Target, DUF736 domain-containing protein: MSTIGTFIRAGDIYTGTLLTLTLNVTVNIVPTDRNSDQGPDYRIYWGSVDCGAAWKRTNEAGRECLSVKIDDPAFPHPIYASLYPDDEPGLFNLVWKRPKG

Starting nanobody, numbered sequentially along the chain: QVQLQESGGGLVQPGGSLRLSCAASGFTEPLLFMGWVRQAPGEGREWVSAIIESDGSAYYADSVKGRFTIARDNVKNTLYLLMDSLKSDDTAVYYCARITVDYARGGKIYKYWGQGTQVTVSS

Predicted structure:
Amino acid sequence: MSTIGTFIRAGDIYTGTLLTLTLNVTVNIVPTDRNSDQGPDYRIYWGSVDCGAAWKRTNEAGRECLSVKIDDPAFPHPIYASLYPDDEPGLFNLVWKRPKG
Amino acid sequence: QVQLQESGGGLVQPGGSLRLSCAASGFTEPLLFMGWVRQAPGEGREWVSAIIESDGSAYYADSVKGRFTIARDNVKNTLYLLMDSLKSDDTAVYYCARITVDYARGGKIYKYWGQGTQVTVSS
Repeated sequence: MSTIGTFIRAGDIYTGTLLTLTLNVTVNIVPTDRNSDQGPDYRIYWGSVDCGAAWKRTNEAGRECLSVKIDDPAFPHPIYASLYPDDEPGLFNLVWKRPKG
Repeated sequence: QVQLQESGGGLVQPGGSLRLSCAASGFTEPLLFMGWVRQAPGEGREWVSAIIESDGSAYYADSVKGRFTIARDNVKNTLYLLMDSLKSDDTAVYYCARITVDYARGGKIYKYWGQGTQVTVSS
């Protein structure tokens, strides 16, 4: 498992850095229209470019987190990761694990 | 040895202004973001503002947006928080924060805080 991003939350938006060997970019995780029950809970932007989505979920340990999907034409596959709270309030870590298979 | 040192706090009347400074030294790890966190008595810490290193963009909590400005001077390795239109609700200890990453350790994140500087807004 690897931390591939670090985010701060203020209000309803998460802002942070997606950081891998080939990526060092700022992304914003922005809530969707609150009047819609369909689709993701958040959209993910690089600047004005929509590059993903996130869904609220509870993990196997019973903690709330976001399931995050980020995709780009340069990626061989979408990045699927989980955004968890850090021990420091207002700080969040984006955690990625290589899929099996 | 890494160090963050805040200064510029003090007592100010409502509607007044202050400029906080944070001098950084000894950091060798790549920076992810730097900013300001405040803690009022009996409350938890709250991120007030941050600069994201990857693109230089600034972030502000809703409670301070339009009143506070974050800035940095890379030559002096100093982070600033310019606070205008101060309110009693802004009374807190303000901490400078840096979040860094260690690529050699699989992207491990390190969190650094200063000792804090008191801001008091009182009539």

None of these nanobodies was made or assayed, so every structure and every effect on binding is a prediction.

Round 1 made the mutation Tyr59→Ile in the nanobody's CDR2, and by the model the result was far more likely to bind than the starting sequence. The tyrosine had rested against Ile8, Ala10 and Thr15 of the target. Isoleucine kept the contacts with Ile8 and Thr15, both strand residues, and gave up Ala10. Since no contact was added, the gain may have come from fit, with a compact, branched side chain sitting on these strands more comfortably than a long aromatic one. This variant became the parent sequence.

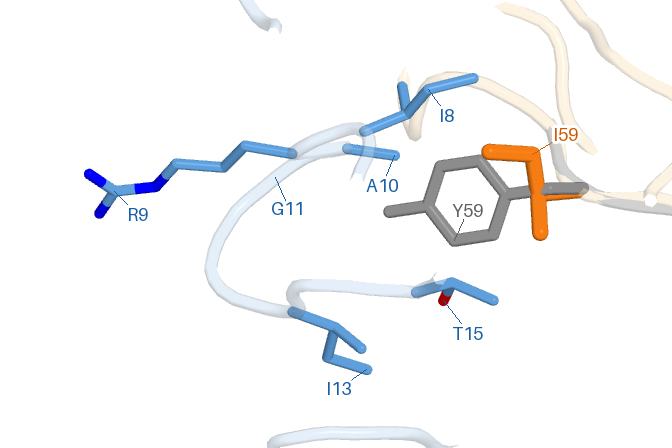
Tyr59→Ile beside target Ile8, Ala10 and Thr15, with the old side chain in gray, the new one in orange and the target's residues in blue. The close-ups each come from a single predicted structure, whose polar contacts are dashed; the text follows the consensus of the predictions, so the two can differ.

Round 2 tried Ile59→Tyr + Lys111→Arg, which the model judged far less likely to bind than the parent sequence. In the parent, Ile59 lay against target Ile8 and Thr15, while Lys111 in CDR3 formed a salt bridge with target Asp86 and leaned on Leu91. The variant could not be placed on the target with confidence, leaving no new contacts to compare. Undoing round 1 probably contributed, but the arginine's share could not be separated out. Neither mutation was kept.

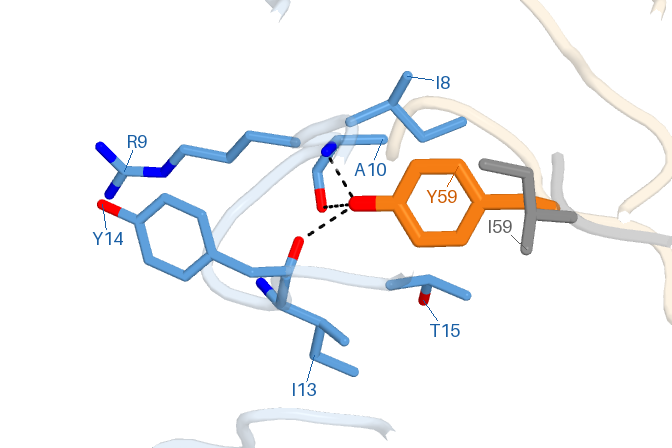
Ile59→Tyr, shown with Ile8, Ala10 and Thr15 of the target.

In round 3, Asp55→Arg in CDR2 made binding far less likely in the model. The aspartate had both touched and hydrogen-bonded to target Thr26. Arginine stayed in contact but made no such bond, and elsewhere the nanobody's Leu32 settled against target Leu19. The mutation reversed a charge and lengthened the side chain as well as removing a bond, and a long, positively charged residue may simply have been a poor match for this spot. The parent sequence stayed as it was.

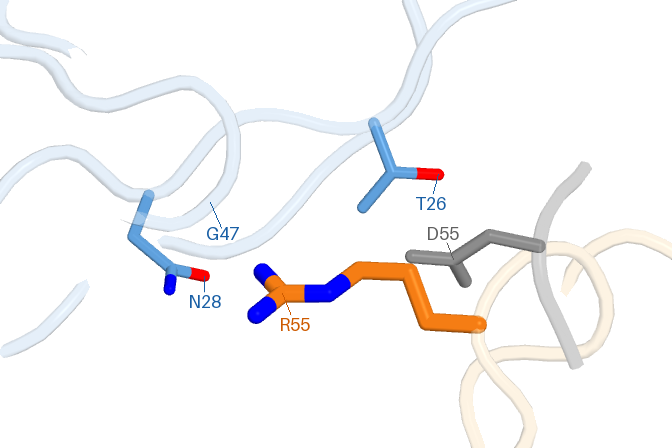
Asp55→Arg near target Thr26, Asn28 and Gly47.

Round 4 changed the neighboring residue, Ser54→Gly, and gave a nanobody predicted to be less likely to bind. Serine had fitted against target Asn24 and Val25 and hydrogen-bonded to both the backbone and the side chain of Thr26. Glycine only grazed Thr26. The nanobody's Asp62 also ended up close to the like charge of target Asp12. Losing a small hydroxyl group that could bond to the target strand was the likeliest cause, perhaps compounded by a more flexible CDR2, and the serine was retained.

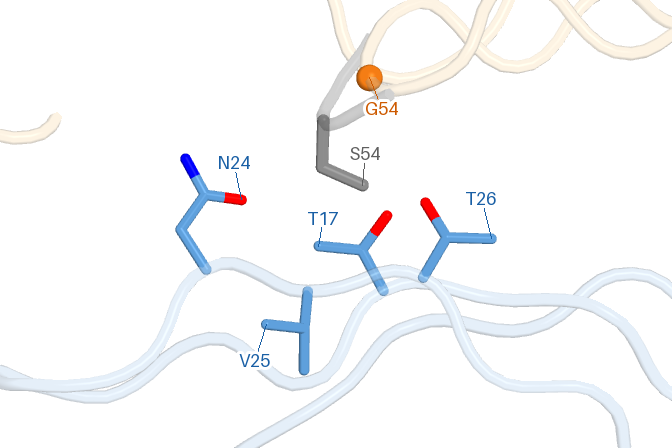
Ser54→Gly with target Asn24, Val25 and Thr26.

With Ile52→Phe in round 5, also in CDR2, the model rated the nanobody more likely to bind. Isoleucine had reached target Thr15 and Thr26. The phenyl ring kept both and extended to Ile8 and Gly16. Meanwhile the nanobody's Phe33 exchanged its contact with target Gly16 for one with Leu91. A glycine in a strand leaves a low spot among the surrounding side chains, and a flat ring plausibly covered this one better than isoleucine had. Phe52 joined Ile59 in the parent sequence.

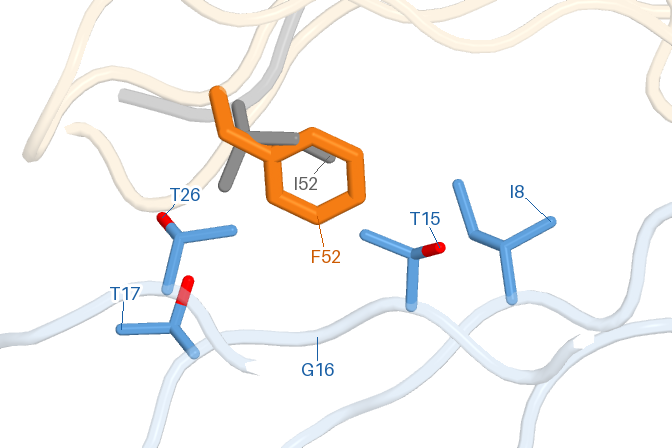
Ile52→Phe among target Ile8, Thr15, Gly16 and Thr26.

Round 6, Asp55→Asn, left the predicted likelihood of binding about the same. Asparagine remained against target Thr26 without the hydrogen bond that aspartate had made. Neither that bond nor the negative charge therefore seemed essential, which suggested that the setback in round 3 came from arginine's size or positive charge. The parent sequence kept Asp55.

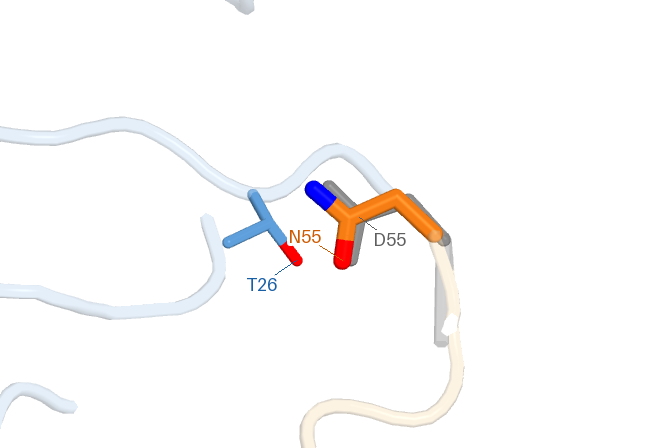
Asp55→Asn next to target Thr26.

Round 7 moved to CDR1 with Leu32→Arg, and this variant was less likely to bind, by the model. In the parent sequence, leucine only brushed target Thr6, Thr17 and Leu19. Arginine made firmer contact with Leu19, so the contacts alone did not explain the decline. One possibility is that a charged group was costly to hold beside a hydrophobic target residue with no acidic partner to offset it. The mutation was dropped.

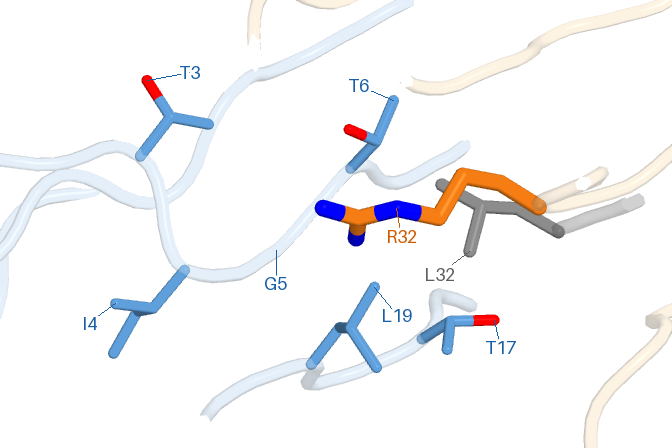
Leu32→Arg with target Thr6, Thr17 and Leu19.

Round 8 combined Ser54→Phe + Tyr103→Val, and the model found the pair less likely to bind. Phe54 still lay against target Asn24 and Val25 but could not reproduce serine's hydrogen bonds to Thr26, and the nanobody's Asp55 lost its close fit against that same threonine. In CDR3, Tyr103 had rested on target Leu19, whereas the shorter valine found no lasting partner. Both mutations removed interactions, so this round alone could not assign the loss to either. Neither was carried forward.

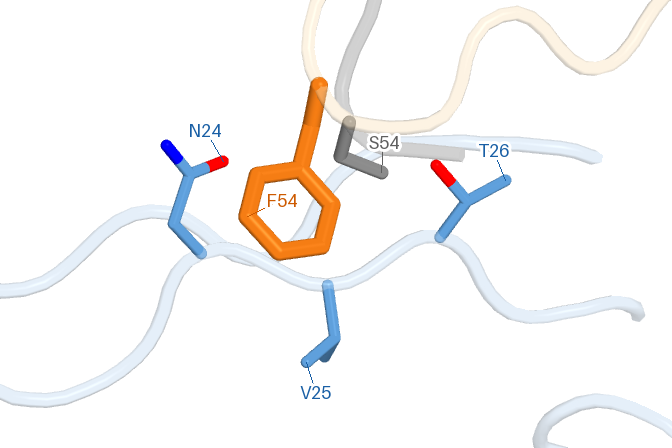
Ser54→Phe beside Asn24, Val25 and Thr26 of the target.

Phe52→Thr, in round 9, lowered the modelled likelihood of binding. Threonine offered a hydrogen bond to target Thr26 in place of the ring's broad contact with Ile8, Thr15, Gly16 and Thr26. The nanobody's Leu32 gained a contact with target Leu19. Covering this patch was apparently worth more than a polar bond at its edge, as might be expected when the same hydroxyl groups can bond to water instead. Phe52 stayed in the parent sequence.

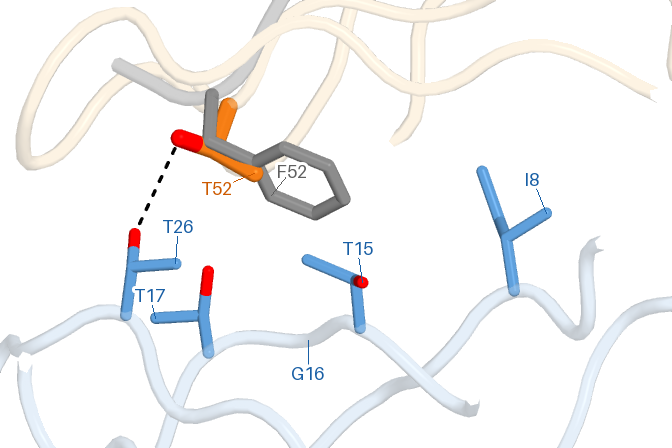
Phe52→Thr with target Ile8, Thr15, Gly16 and Thr26.

Round 10 introduced Ser57→Thr + Ile99→Tyr, and binding became far less likely according to the model. Little changed at position 57 in CDR2, where serine had skimmed target Thr26 and threonine skimmed Thr15 as well. In CDR3, Ile99 had made only light contact with target Thr6 and Leu91, while tyrosine reached out to hydrogen-bond with Glu88. That target glutamate lost its salt bridge to framework Arg45 and paired with the nanobody's Lys111 instead. The nanobody's Phe33 also came away from target Leu91, and its Ser54 from target Val25. The bulky tyrosine may have unsettled the interface around it, although neither mutation was tried alone. Both were discarded.

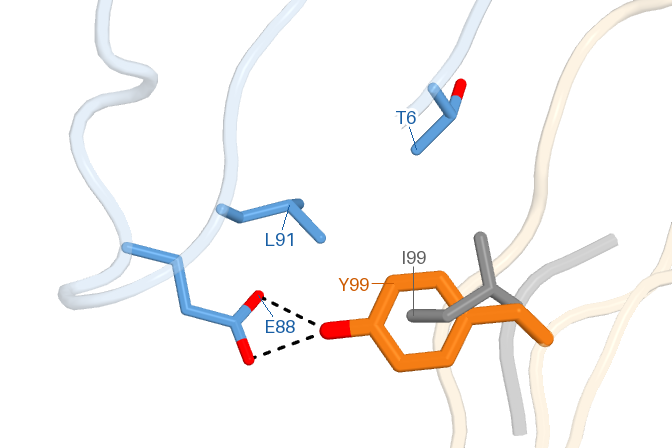
Ile99→Tyr near target Thr6, Glu88 and Leu91.

In round 11, the model put Phe33→Tyr + Ile59→Tyr as far less likely to bind than the parent sequence. Phe33 in CDR1 had sat against target Thr6, Ile8 and Leu91. Tyrosine there stayed on Thr6 and Ile8 and added a hydrogen bond to Thr6, but let go of Leu91. Tyr59 kept target Ile8 and traded Thr15 for Ala10, and the nanobody's Leu32 picked up target Leu19. Tyrosine at position 59 had already compared poorly with isoleucine, so the effect of the extra hydroxyl at position 33 remained uncertain. The parent sequence was unchanged.

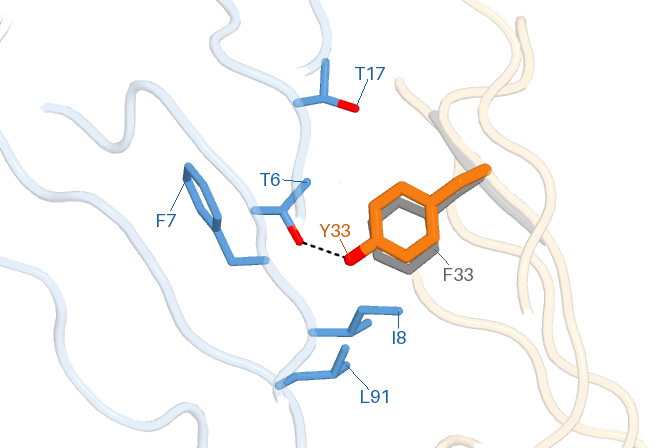
Phe33→Tyr among target Thr6, Ile8 and Leu91.

Round 12 took Tyr103→Val on its own, and the variant was about as likely to bind as the parent sequence, by the model. Tyrosine's firm contact with target Leu19 gave way to glancing ones with Leu19 and Leu21, and the nanobody's Asp55 lost its hydrogen bond to target Thr26. Since these losses cost little, the decline in round 8 pointed mainly to Ser54→Phe, in keeping with the result for glycine at that position. The valine was not adopted.

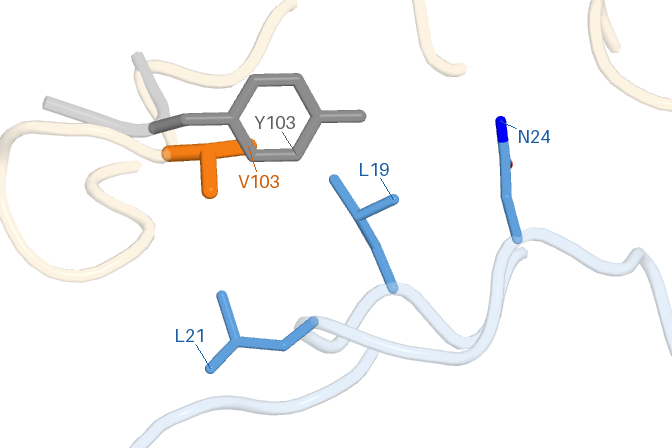
Tyr103→Val with target Leu19, Leu21 and Asn24.

Ala58→Thr in round 13 made no appreciable difference to the computed likelihood of binding. Neither side chain at this CDR2 position held a stable contact with the target. Adjacent residues in an extended chain tend to point in opposite directions, which may be why position 58 was tolerant while position 59 was sensitive. The parent sequence kept its alanine.

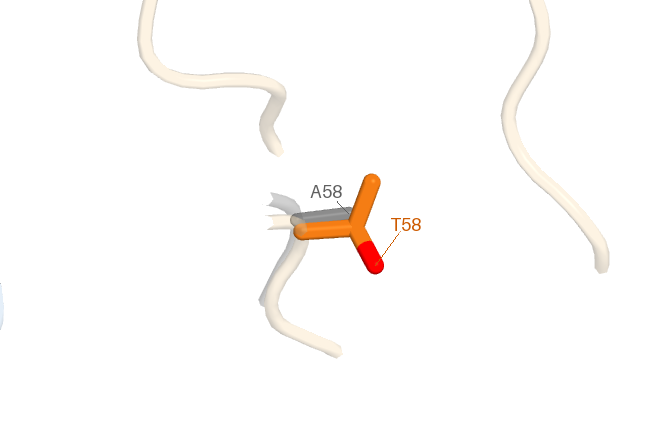
Ala58→Thr, with no target residue near enough to be drawn.

Round 14 made two mutations in CDR3, Gly107→Leu + Lys111→His, and the model judged the result more likely to bind. Gly107 had had no regular partner, whereas leucine reached Thr20 in a target loop. His111 kept lysine's contact with target Leu91 but gave up the salt bridge to Asp86. Elsewhere in the nanobody, Leu32 closed onto target Leu19, Ile99 closed onto target Leu91, and framework Trp47 gained a hydrogen bond to the backbone of target Gly90, while Ser54 drew back from target Asn24. A closer fit against the target's loops seemed to outweigh the lost salt bridge, though neither mutation could be credited alone. Both entered the parent sequence.

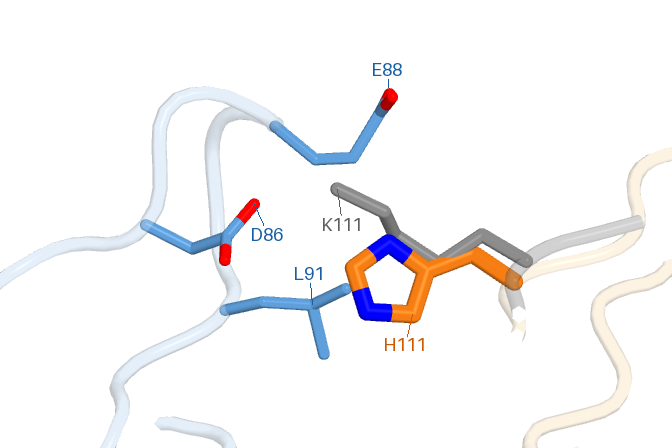
Lys111→His beside target Asp86, Glu88 and Leu91.

Round 15 applied Ile59→Tyr alone to the new parent sequence, making it less likely to bind in the model. Tyrosine kept target Ile8, left Thr15, and both touched Ala10 and hydrogen-bonded to its backbone. The nanobody's Leu32 no longer fitted against target Thr17, nor its Asp55 against target Thr26. Even with an added hydrogen bond, tyrosine fell short of isoleucine, as it had in round 1, supporting the idea that shape mattered most here. Ile59 was retained.

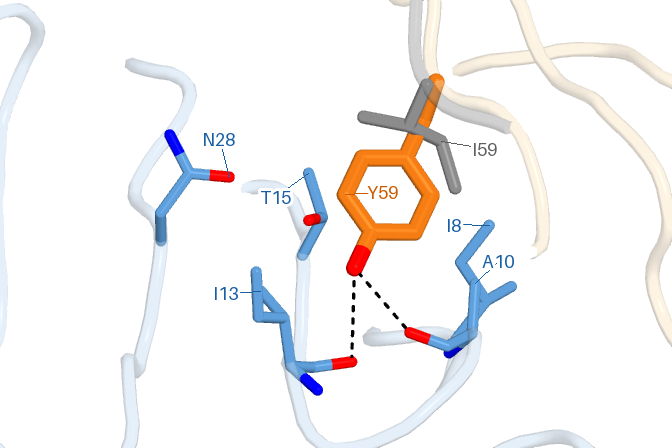
Ile59→Tyr with target Ile8, Ala10, Ile13 and Thr15.

Round 16 tried Phe52→Trp, and the predicted likelihood of binding fell. Tryptophan covered target Ile8, Thr15, Gly16 and Thr26 just as phenylalanine had, and added a hydrogen bond to Thr17. The nanobody's Ser54, Leu107 and Ile109 gained contacts with target Asn24, Leu21 and Leu19, respectively. In CDR1, however, Leu32 lost target Thr17 and Phe33 lost target Thr6 and Leu91. The larger ring may have crowded CDR1 out of position, and the mutation was not kept.

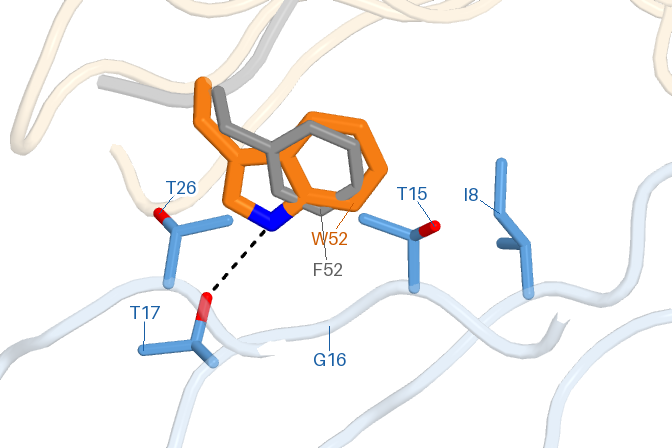
Phe52→Trp among target Ile8, Thr15, Gly16, Thr17 and Thr26.

The best design overall was the one from round 14, carrying Ile52→Phe + Tyr59→Ile + Gly107→Leu + Lys111→His. By the model it was far more likely to bind than the starting nanobody, and its interface was predicted with confidence.

Its sequence: QVQLQESGGGLVQPGGSLRLSCAASGFTEPLLFMGWVRQAPGEGREWVSAIFESDGSAIYADSVKGRFTIARDNVKNTLYLLMDSLKSDDTAVYYCARITVDYARGLKIYHYWGQGTQVTVSS

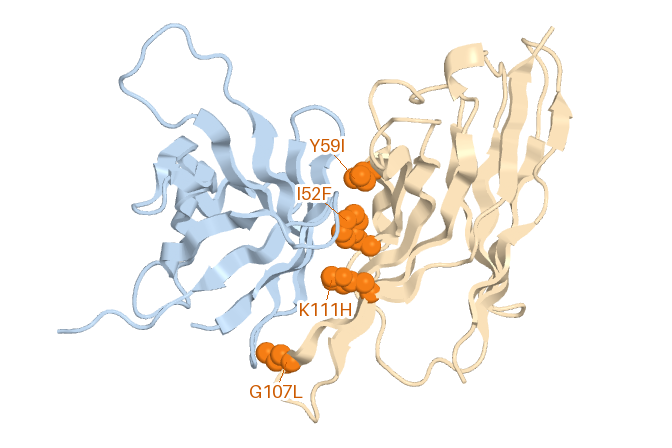
The whole final complex, with the target in pale blue, the nanobody in pale orange and the side chains that differ from the start as orange spheres.

Taken together, the predictions favored nonpolar side chains of the right size over the target's strands around Ile8, Thr15 and Gly16. On the nanobody this meant isoleucine rather than tyrosine at position 59, and phenylalanine at position 52, where both smaller and larger residues did worse, with Phe33 and Trp47 also bearing on target Ile8. Beside target Thr26, the model preferred a small hydrogen-bonding serine at nanobody position 54 and a short polar residue, aspartate or asparagine, at 55. Against the target's loops it favored Leu107 and His111 as a pair, in a design that kept the salt bridge from framework Arg45 to target Glu88. Nanobody positions 58 and 103 tolerated the mutations tried.

The predictions argued against arginine at nanobody positions 32 and 55, against removing the hydroxyl of Ser54, and against Thr57 and Tyr99 together. They also argued against giving up fit for a hydrogen bond: the nanobody's Thr52, Trp52 and Tyr59 each formed a new one with the target, and each left the design less likely to bind, by the model.